Q: The target is a RidA family protein from Actinomycetes: MIQSISGQTAMSKEGKHEHNGDVAAQLALSIDNIEAVLAEAGMSLSNLVRLNVYTTDVDLLFQHHGVLAGRLGAAGVSPTTTMLGVMRLAIPGQMVELEGTAVA

The starting nanobody, numbered sequentially like the target, is: EVQLVESGGGLVEAGGSLRLSCVASGLTDGFRRMAWFRQVPGQEREFVSHIRWRDGSTYYADSVKGRFTISRDNAKNAMYLQMNELKPDDTAVYYCAAMRLLGETPKRETYKIFWGQGTQVTVSS

Folding the sequences together gives this model.
């Protein structure tokens, strides 16, 4: 079973973008949202095989990469991961977006 | 493939010094940033320092400023971390990371991050 995961951002359950100016918190919530999408398909982070990380600030995201590495490490998974520095993301204040592929 | 190999870890008394090395092999010509992170079991991997590969500019976490110095040797594809005035709180596995540019346009830069296997640093009181 292959699950494609559309881009996840720091969106709350109420549909509000959170944590403007805080790349670490945006990254953490984006991972939570990846996890929620996977759970709806009966999967977990341990099923990730590919992950793309979009950011408007490559240096700052790199400095906080431990947030992502910690969550992936706890799940025992090492997806093929690509980081993309982009000029802007769709939502005002957004600094991070994650997309990927999971397999079970 | 790209491989990063850390060395120089070990046991040292508080107040002492260690020098870590990270040597890169494989397709290294696109490296743009390299960094040191550290991790204590059960905790998040913590940023320590990074260096921009082309211009040598550096950045440090507040907890290590003034005590640690990151440097590079482009000819050897190597990065170093000189750690002085070591404290028990510096005890961790230290990881080398590298960001390799895969492609760029005026509007987008694409990177891959590579990690080493880590080297243990233990600071005794």
């Amino acid at each position: 079973m292959i699950q494609s995961i559309s881009g996840q951002t720091a969106m709350s359950k109420e549909g509000k973008h959170e944590h403007n100016g805080d790349v670490a918190a945006q990254l953490a919530l984006s991972i939570d949202n990846i996890e929620a999408v996977l759970a709806e398909a009966g999967m977990s982070l341990s099923n990730l095989v590919r992950l793309n990380v979009y950011t408007t600030d490559v240096d700052l995201l790199f400095q906080h990469h431990g947030v992502l590495a910690g969550r992936l490490g706890a799940a025992g998974v090492s997806p093929t991961t690509t980081m993309l520095g982009v000029m802007r993301l769709a939502i005002p204040g957004q600094m991070v977006e994650l997309e990927g592929t999971a397999v079970a | 493939e790209v491989q990063l190999v850390e060395s120089g870890g070990g046991l040292v008394e508080a107040g002492g010094s260690l020098r870590l090395s990270c040597v890169a092999s494989g397709l290294t010509d696109g490296f743009r940033r390299m960094a040191w992170f550290r991790q204590v079991p059960g905790q998040e991997r913590e940023f320590v320092s990074h260096i921009r590969w082309r211009d040598g500019s550096t950045y440090y976490a507040d907890s290590v400023k003034g005590r640690f110095t990151i440097s590079r040797d482009n000819a050897k594809n190597a990065m170093y971390l000189q750690m002085n005035e070591l404290k028990p709180d510096d005890t961790a596995v230290y990881y080398c990371a590298a960001m390799r540019l895969l492609g760029e346009t005026p509007k987008r830069e694409t990177y891959k991050i590579f990690w080493g296997q880590g080297t243990q640093v233990t600071v005794s009181s």

A: All structures and effects on binding here are computed predictions, with no assay behind them.

Q: Is predicted binding impaired by Tyr59Arg + Lys107Pro + Tyr111Thr?

A: Yes, severely. In the starting binder, Tyr59 in CDR2 touches target Gln63, while Lys107 and Tyr111 in CDR3 form backbone hydrogen bonds with target Met87 and Met83. The variant has no reliable placement. Proline and threonine might disturb that backbone pairing, but no single replacement can be blamed.

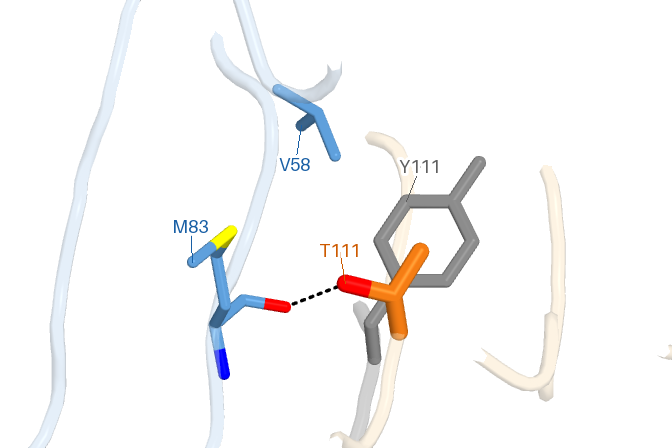
Tyr111Thr beside target Val58 and Met83, with the old side chain gray, the new one orange and the target blue. Dashes in these pictures mark polar contacts in a single prediction; some don't hold up in repeat predictions, and the text doesn't count them.

Q: True or false: Leu102Val + Glu109Gly + Ile113Thr would boost predicted affinity.

A: False; it falls sharply, and the binding position becomes uncertain. Within CDR3, Leu102 has no lasting contact, Glu109 pairs its backbone with target Gly85, and Ile113 rests against target Phe62 and His65. Glycine may loosen the loop, and polar threonine may suit those rings poorly.

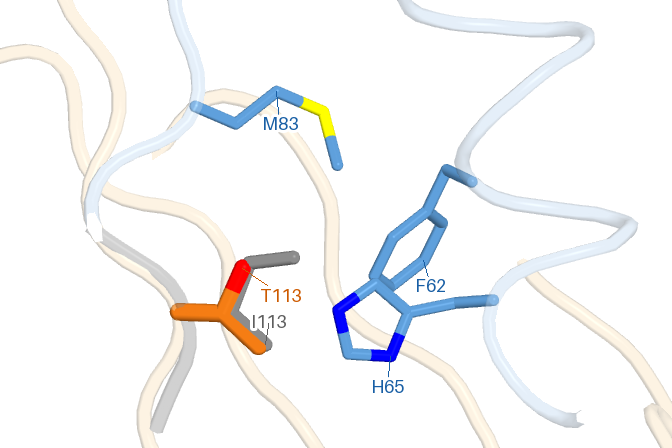
Ile113Thr near target Phe62, His65 and Met83.

Q: What happens to modelled binding with Lys107Arg + Thr110Ile + Lys112Glu?

A: It gets weaker. These CDR3 residues follow the target's strand: Lys107 meets Met87, Thr110 meets Leu84, and Lys112 grazes Thr80 and Thr81. With no dependable structure for the variant, the cause stays open.

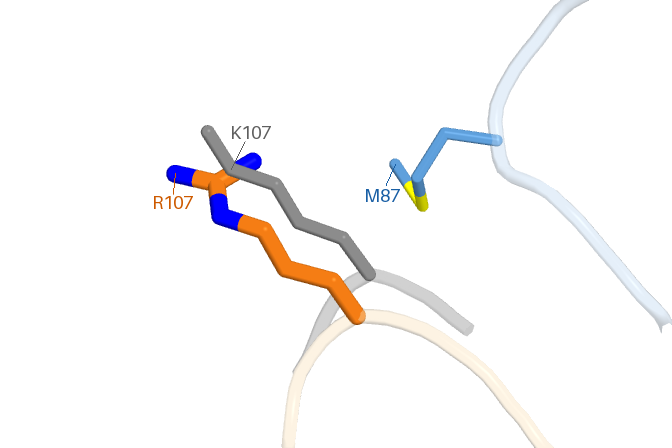
Lys107Arg beside target Met87.

Q: Would Pro106Tyr + Ile113Val be expected to lose grip?

A: Yes, its predicted grip loosens. Position 106 gives up a faint touch on target Met87. The shorter Val113 keeps target Phe62 but loses His65, as does framework Phe37. Thinner coverage of this helix may outweigh a new hydrogen bond from binder His50 to target Gln63.

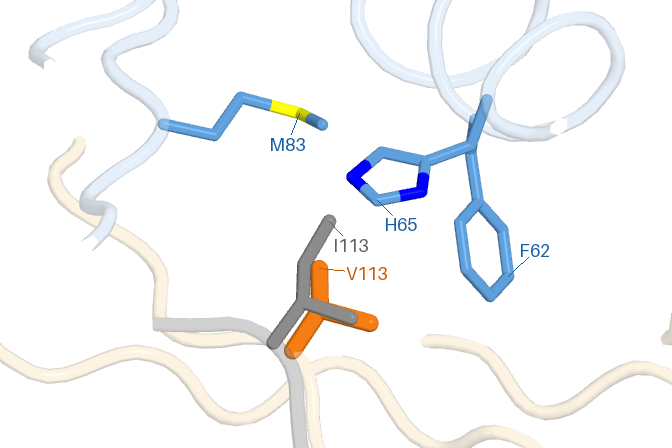
Ile113Val with target Phe62, His65 and Met83.

Q: Does Arg52His impair computed binding?

A: No, it's about preserved. This CDR2 position trades a salt bridge to target Asp59 for a hydrogen bond, so a polar partner seems sufficient here. The starting design remains the running best.

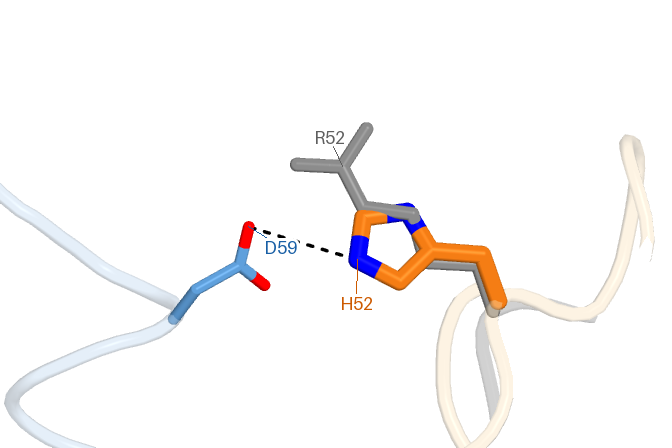
Arg52His facing target Asp59.

Q: True or false: Ala35Val + Tyr59Phe + Glu109Asp would raise modelled affinity.

A: False; it drops steeply, with no trustworthy arrangement left. Ala35 in CDR1 sits against target Phe62, where valine might crowd the ring. But binder position 59 also loses its hydroxyl, and the side chain at 109 shortens where the backbone pairs with target Gly85, so the blame can't be assigned.

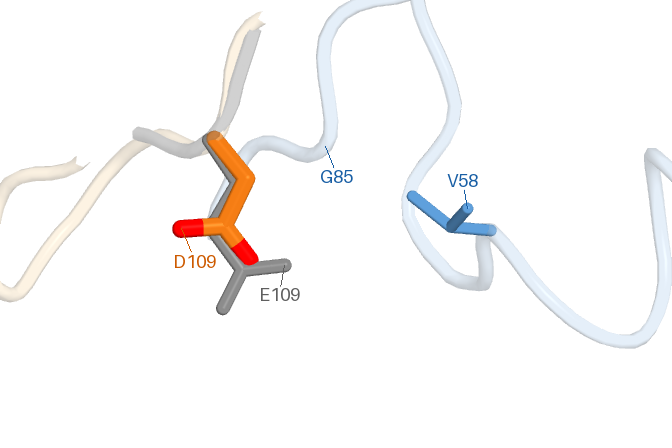
Glu109Asp with target Val58 and Gly85.

Q: What is predicted for Arg108Ser?

A: Binding is roughly unchanged. This CDR3 residue shifts its contact from target Leu84 to Val86, suggesting its length and charge are dispensable. Arginine stays.

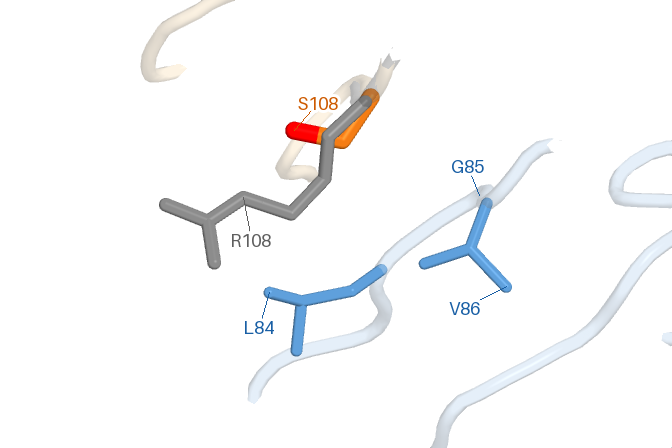
Arg108Ser alongside target Leu84, Gly85 and Val86.

Q: Would the Ala35Gly variant lose grip in the predictions?

A: No, its predicted grip tightens, making it the running best. Glycine only brushes target Phe62, while binder His50 now reaches that ring and Ile113 takes over side-chain contact with target Met83 from Tyr111. Removing the methyl group plausibly lets Phe62 settle better among its neighbours.

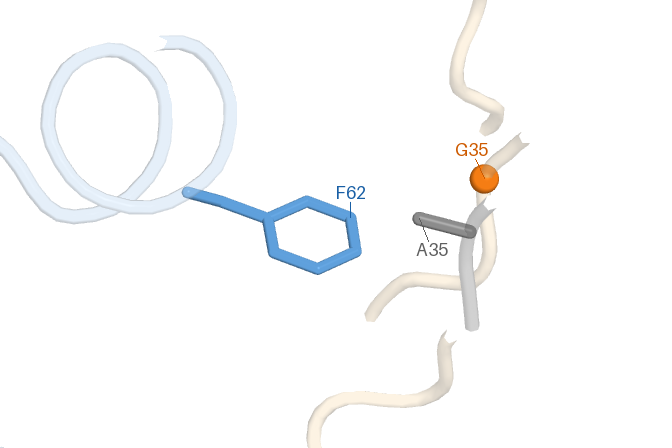
Ala35Gly next to target Phe62.

Q: Is binding predicted to suffer from Arg33Gly + Tyr111His?

A: Yes, it's impaired. Arg33 in CDR1 lies against target Val58, Asp59 and Phe62 and forms a salt bridge with Asp59; glycine loses all that. Binder Arg32 takes over the bridge and the Val58 contact, and His111 keeps the backbone bond to target Met83, but the compensation appears incomplete.

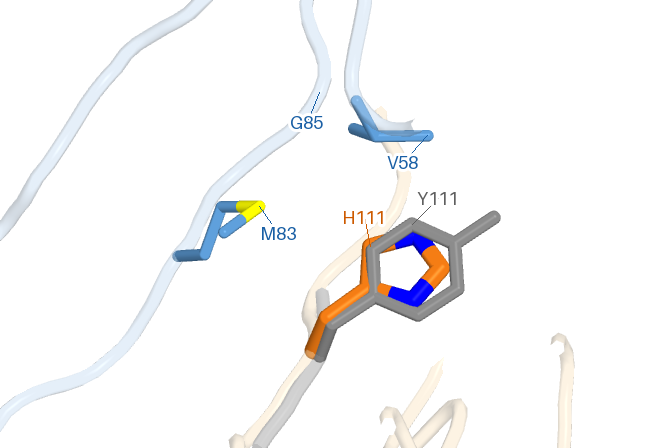
Tyr111His with target Val58, Met83 and Gly85.

Q: True or false: Tyr111His alone would boost computed affinity.

A: False; it goes far down. Histidine still touches target Val58 and bonds to the Met83 backbone, but binder Arg33 loses target Val58, and binder His50 loses target Asp59 and Gln63. The smaller, more polar ring may shift how the binder sits. The contacts don't explain why this fares worse than the double replacement.

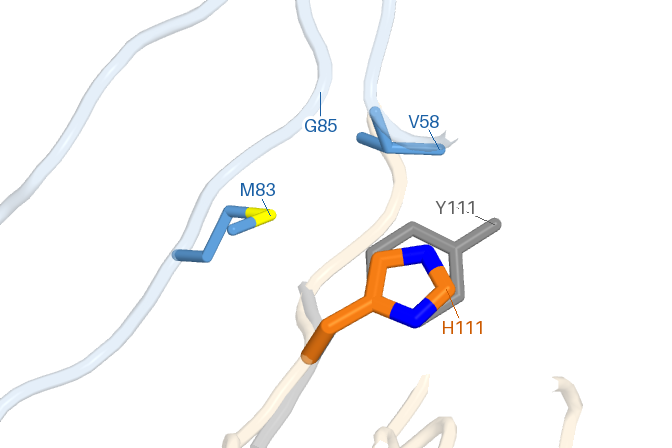
Tyr111His near target Val58, Met83 and Gly85.

Q: What happens to predicted binding if we go with Met99Tyr + Arg100Val?

A: It improves, and both join the running best. Met99 in CDR3 touches target Val58 and Phe62. Tyrosine adds Leu61, His65 and Met83, plus a hydrogen bond to His65: a broad ring with a polar tip seems to suit this mostly nonpolar patch. Position 100 has no stable contact either way, so tyrosine is the likelier cause, though it isn't isolated.

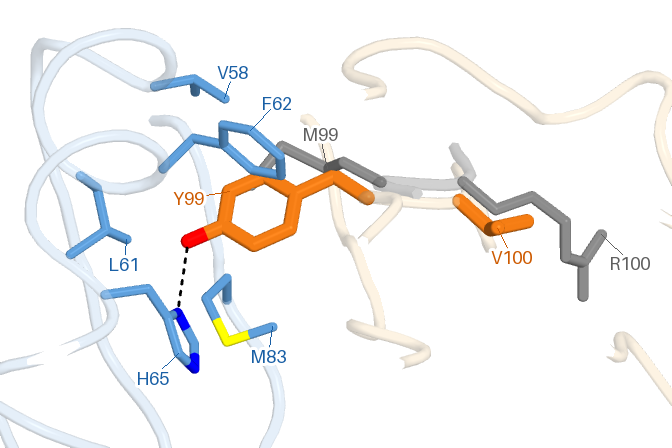
Met99Tyr + Arg100Val with target Val58, Leu61, Phe62, His65 and Met83.

Q: Would Lys112Arg loosen the modelled grip?

A: No, it stays about the same. Both positive side chains merely skim target Thr81 and Met83, and lysine is kept.

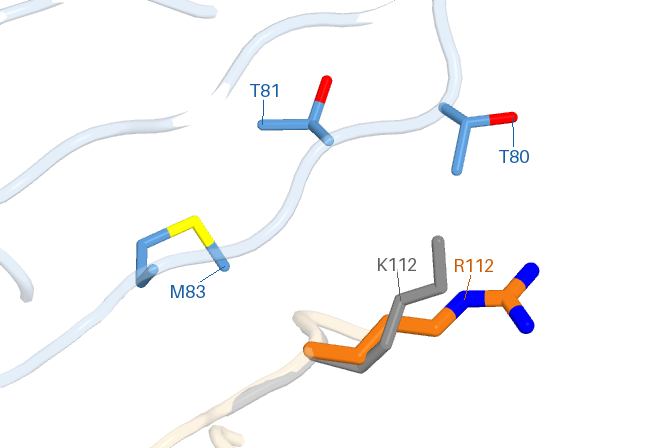
Lys112Arg near target Thr80, Thr81 and Met83.

Q: Is expected binding impaired by Asp29Ser + Phe31Asn + Lys107Thr?

A: Not at all; it's enhanced, and all three enter the running best. The two CDR1 positions make no lasting target contact before or after, and Thr107 touches target Met87 as lysine does. Framework Phe47 gains contact with target Phe62, but the contacts don't reveal which replacement helps.

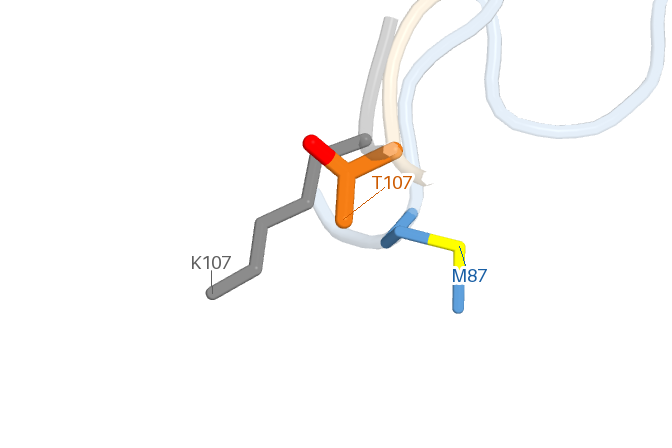
Lys107Thr against target Met87.

Q: True or false: Tyr59Phe + Tyr111Leu would increase predicted affinity.

A: False; it plunges, and no credible complex emerges. In the running best, binder Tyr59 touches target Asp59, while Tyr111 covers target Val58 and pairs with the Met83 backbone. Losing the first's hydroxyl or the second's ring could matter, and the latter would fit the histidine result at 111.

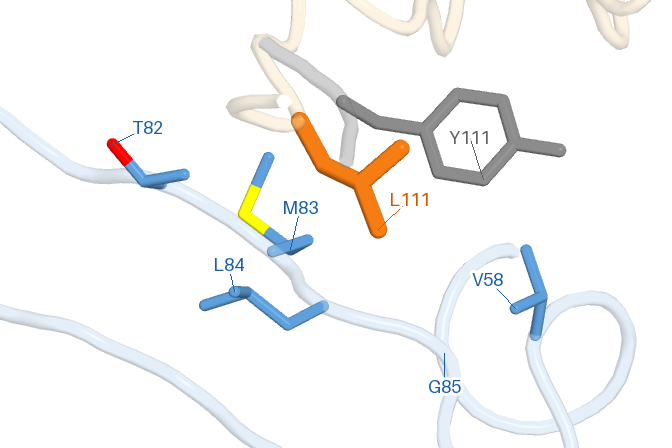
Tyr111Leu, laid onto the earlier design's pose, with target Val58, Thr82, Met83, Leu84 and Gly85.

Q: What do the predictions say about Arg52Lys + Tyr99His + Lys112His?

A: Binding gets much weaker, without a settled position. Arg52 bridges to target Asp59, Tyr99 spans the patch around target Phe62, and Lys112 only grazes the strand. Lysine keeps the charge at 52, so the smaller ring at 99 is a reasonable suspect, but unproven.

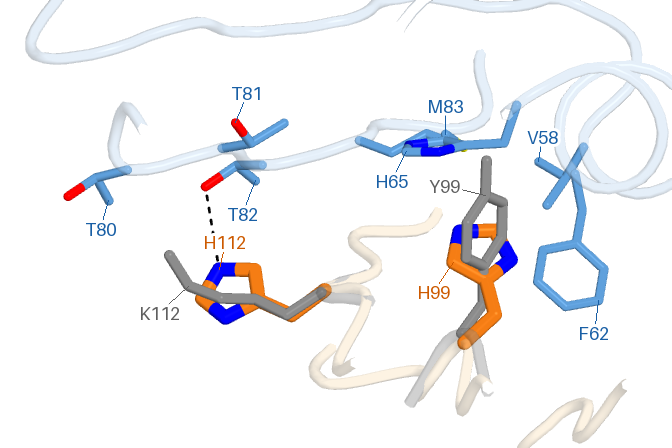
Tyr99His + Lys112His with target Val58, Phe62, His65 and Thr80 through Met83.

Q: If the Tyr99Arg variant were made, would it be expected to lose grip?

A: Yes, its predicted grip loosens greatly. Arginine keeps target Phe62 and gains a salt bridge with Asp59 and a hydrogen bond to the Val58 backbone, but abandons Leu61, His65 and Met83. Binder Arg33 also loses some contact. New polar bonds apparently can't make up for the ring's coverage.

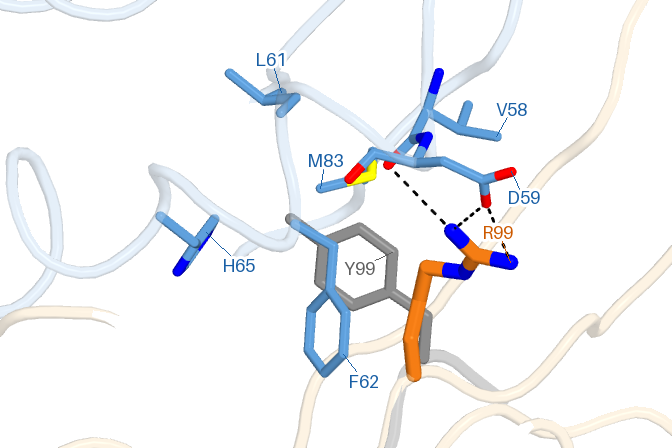
Tyr99Arg with target Val58, Asp59, Leu61, Phe62, His65 and Met83.

Q: Does Arg108Tyr + Glu109Thr impair modelled binding?

A: Yes, heavily, and the variant can't be placed with confidence. Arg108 lies against target Leu84, and Glu109 bonds to the backbone of target Gly85. Since 108 tolerates serine and every variant altering 109 fares badly, suspicion falls on 109, although it never changes alone.

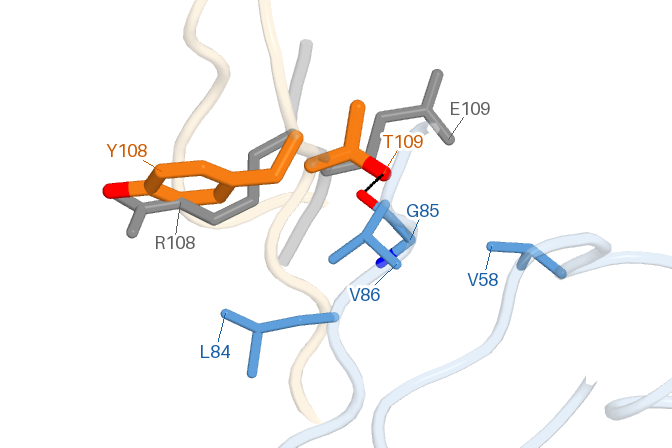
Arg108Tyr + Glu109Thr with target Val58, Leu84, Gly85 and Val86.

Q: True or false: Arg33Glu + Tyr59Met + Tyr99Asn would boost computed affinity.

A: False; it falls a long way. Glu33 puts a negative charge beside target Asp59 where a salt bridge stood. Met59 leaves that aspartate and just brushes target Gln63, while Asn99 retains only target Phe62. Repulsion and lost coverage probably both contribute.

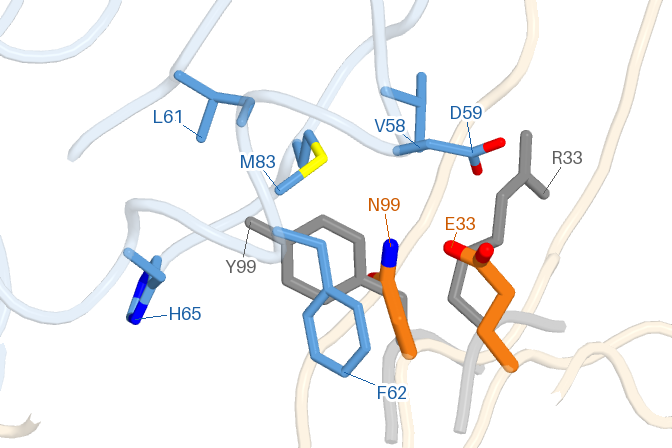
Arg33Glu + Tyr99Asn with target Val58, Asp59, Leu61, Phe62, His65 and Met83.

Q: Which design is best overall?

A: The one carrying Asp29Ser + Phe31Asn + Ala35Gly + Met99Tyr + Arg100Val + Lys107Thr. It is predicted to bind far better than the start, with a confidently modelled interface.

Its sequence is: EVQLVESGGGLVEAGGSLRLSCVASGLTSGNRRMGWFRQVPGQEREFVSHIRWRDGSTYYADSVKGRFTISRDNAKNAMYLQMNELKPDDTAVYYCAAYVLLGETPTRETYKIFWGQGTQVTVSS

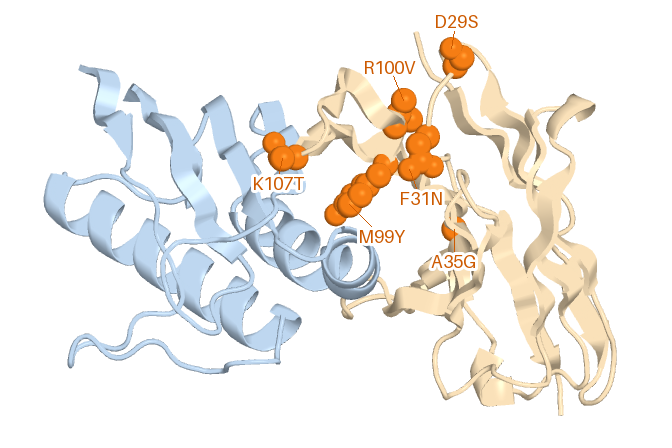
The final complex, with the target pale blue, the binder pale orange and side chains that differ from the start as orange spheres.

Q: What does this target want from a binder?

A: The predictions favor surrounding target Phe62 while leaving it room: glycine at binder position 35, with Phe37, Phe47, His50 and Ala97 around the ring. They favor tyrosine at 99, reaching from the target's helix to Met83 and hydrogen-bonding to His65, with a sizeable nonpolar residue such as Ile113 alongside.

Target Asp59 suits positive or hydrogen-bonding partners, supplied by binder Arg33, His50 and Arg52. Along the target's strand, the predictions favor keeping binder Glu109 and Tyr111, whose backbones pair with target Gly85 and Met83. Binder positions 52, 108 and 112 allow some variation.

They disfavor arginine at 99 and histidine at 111. On the weaker evidence of combined replacements, it also seems best to avoid negative charge at 33, bulk at 35, smaller side chains at 99 or 113, and changes to Tyr59 or Glu109.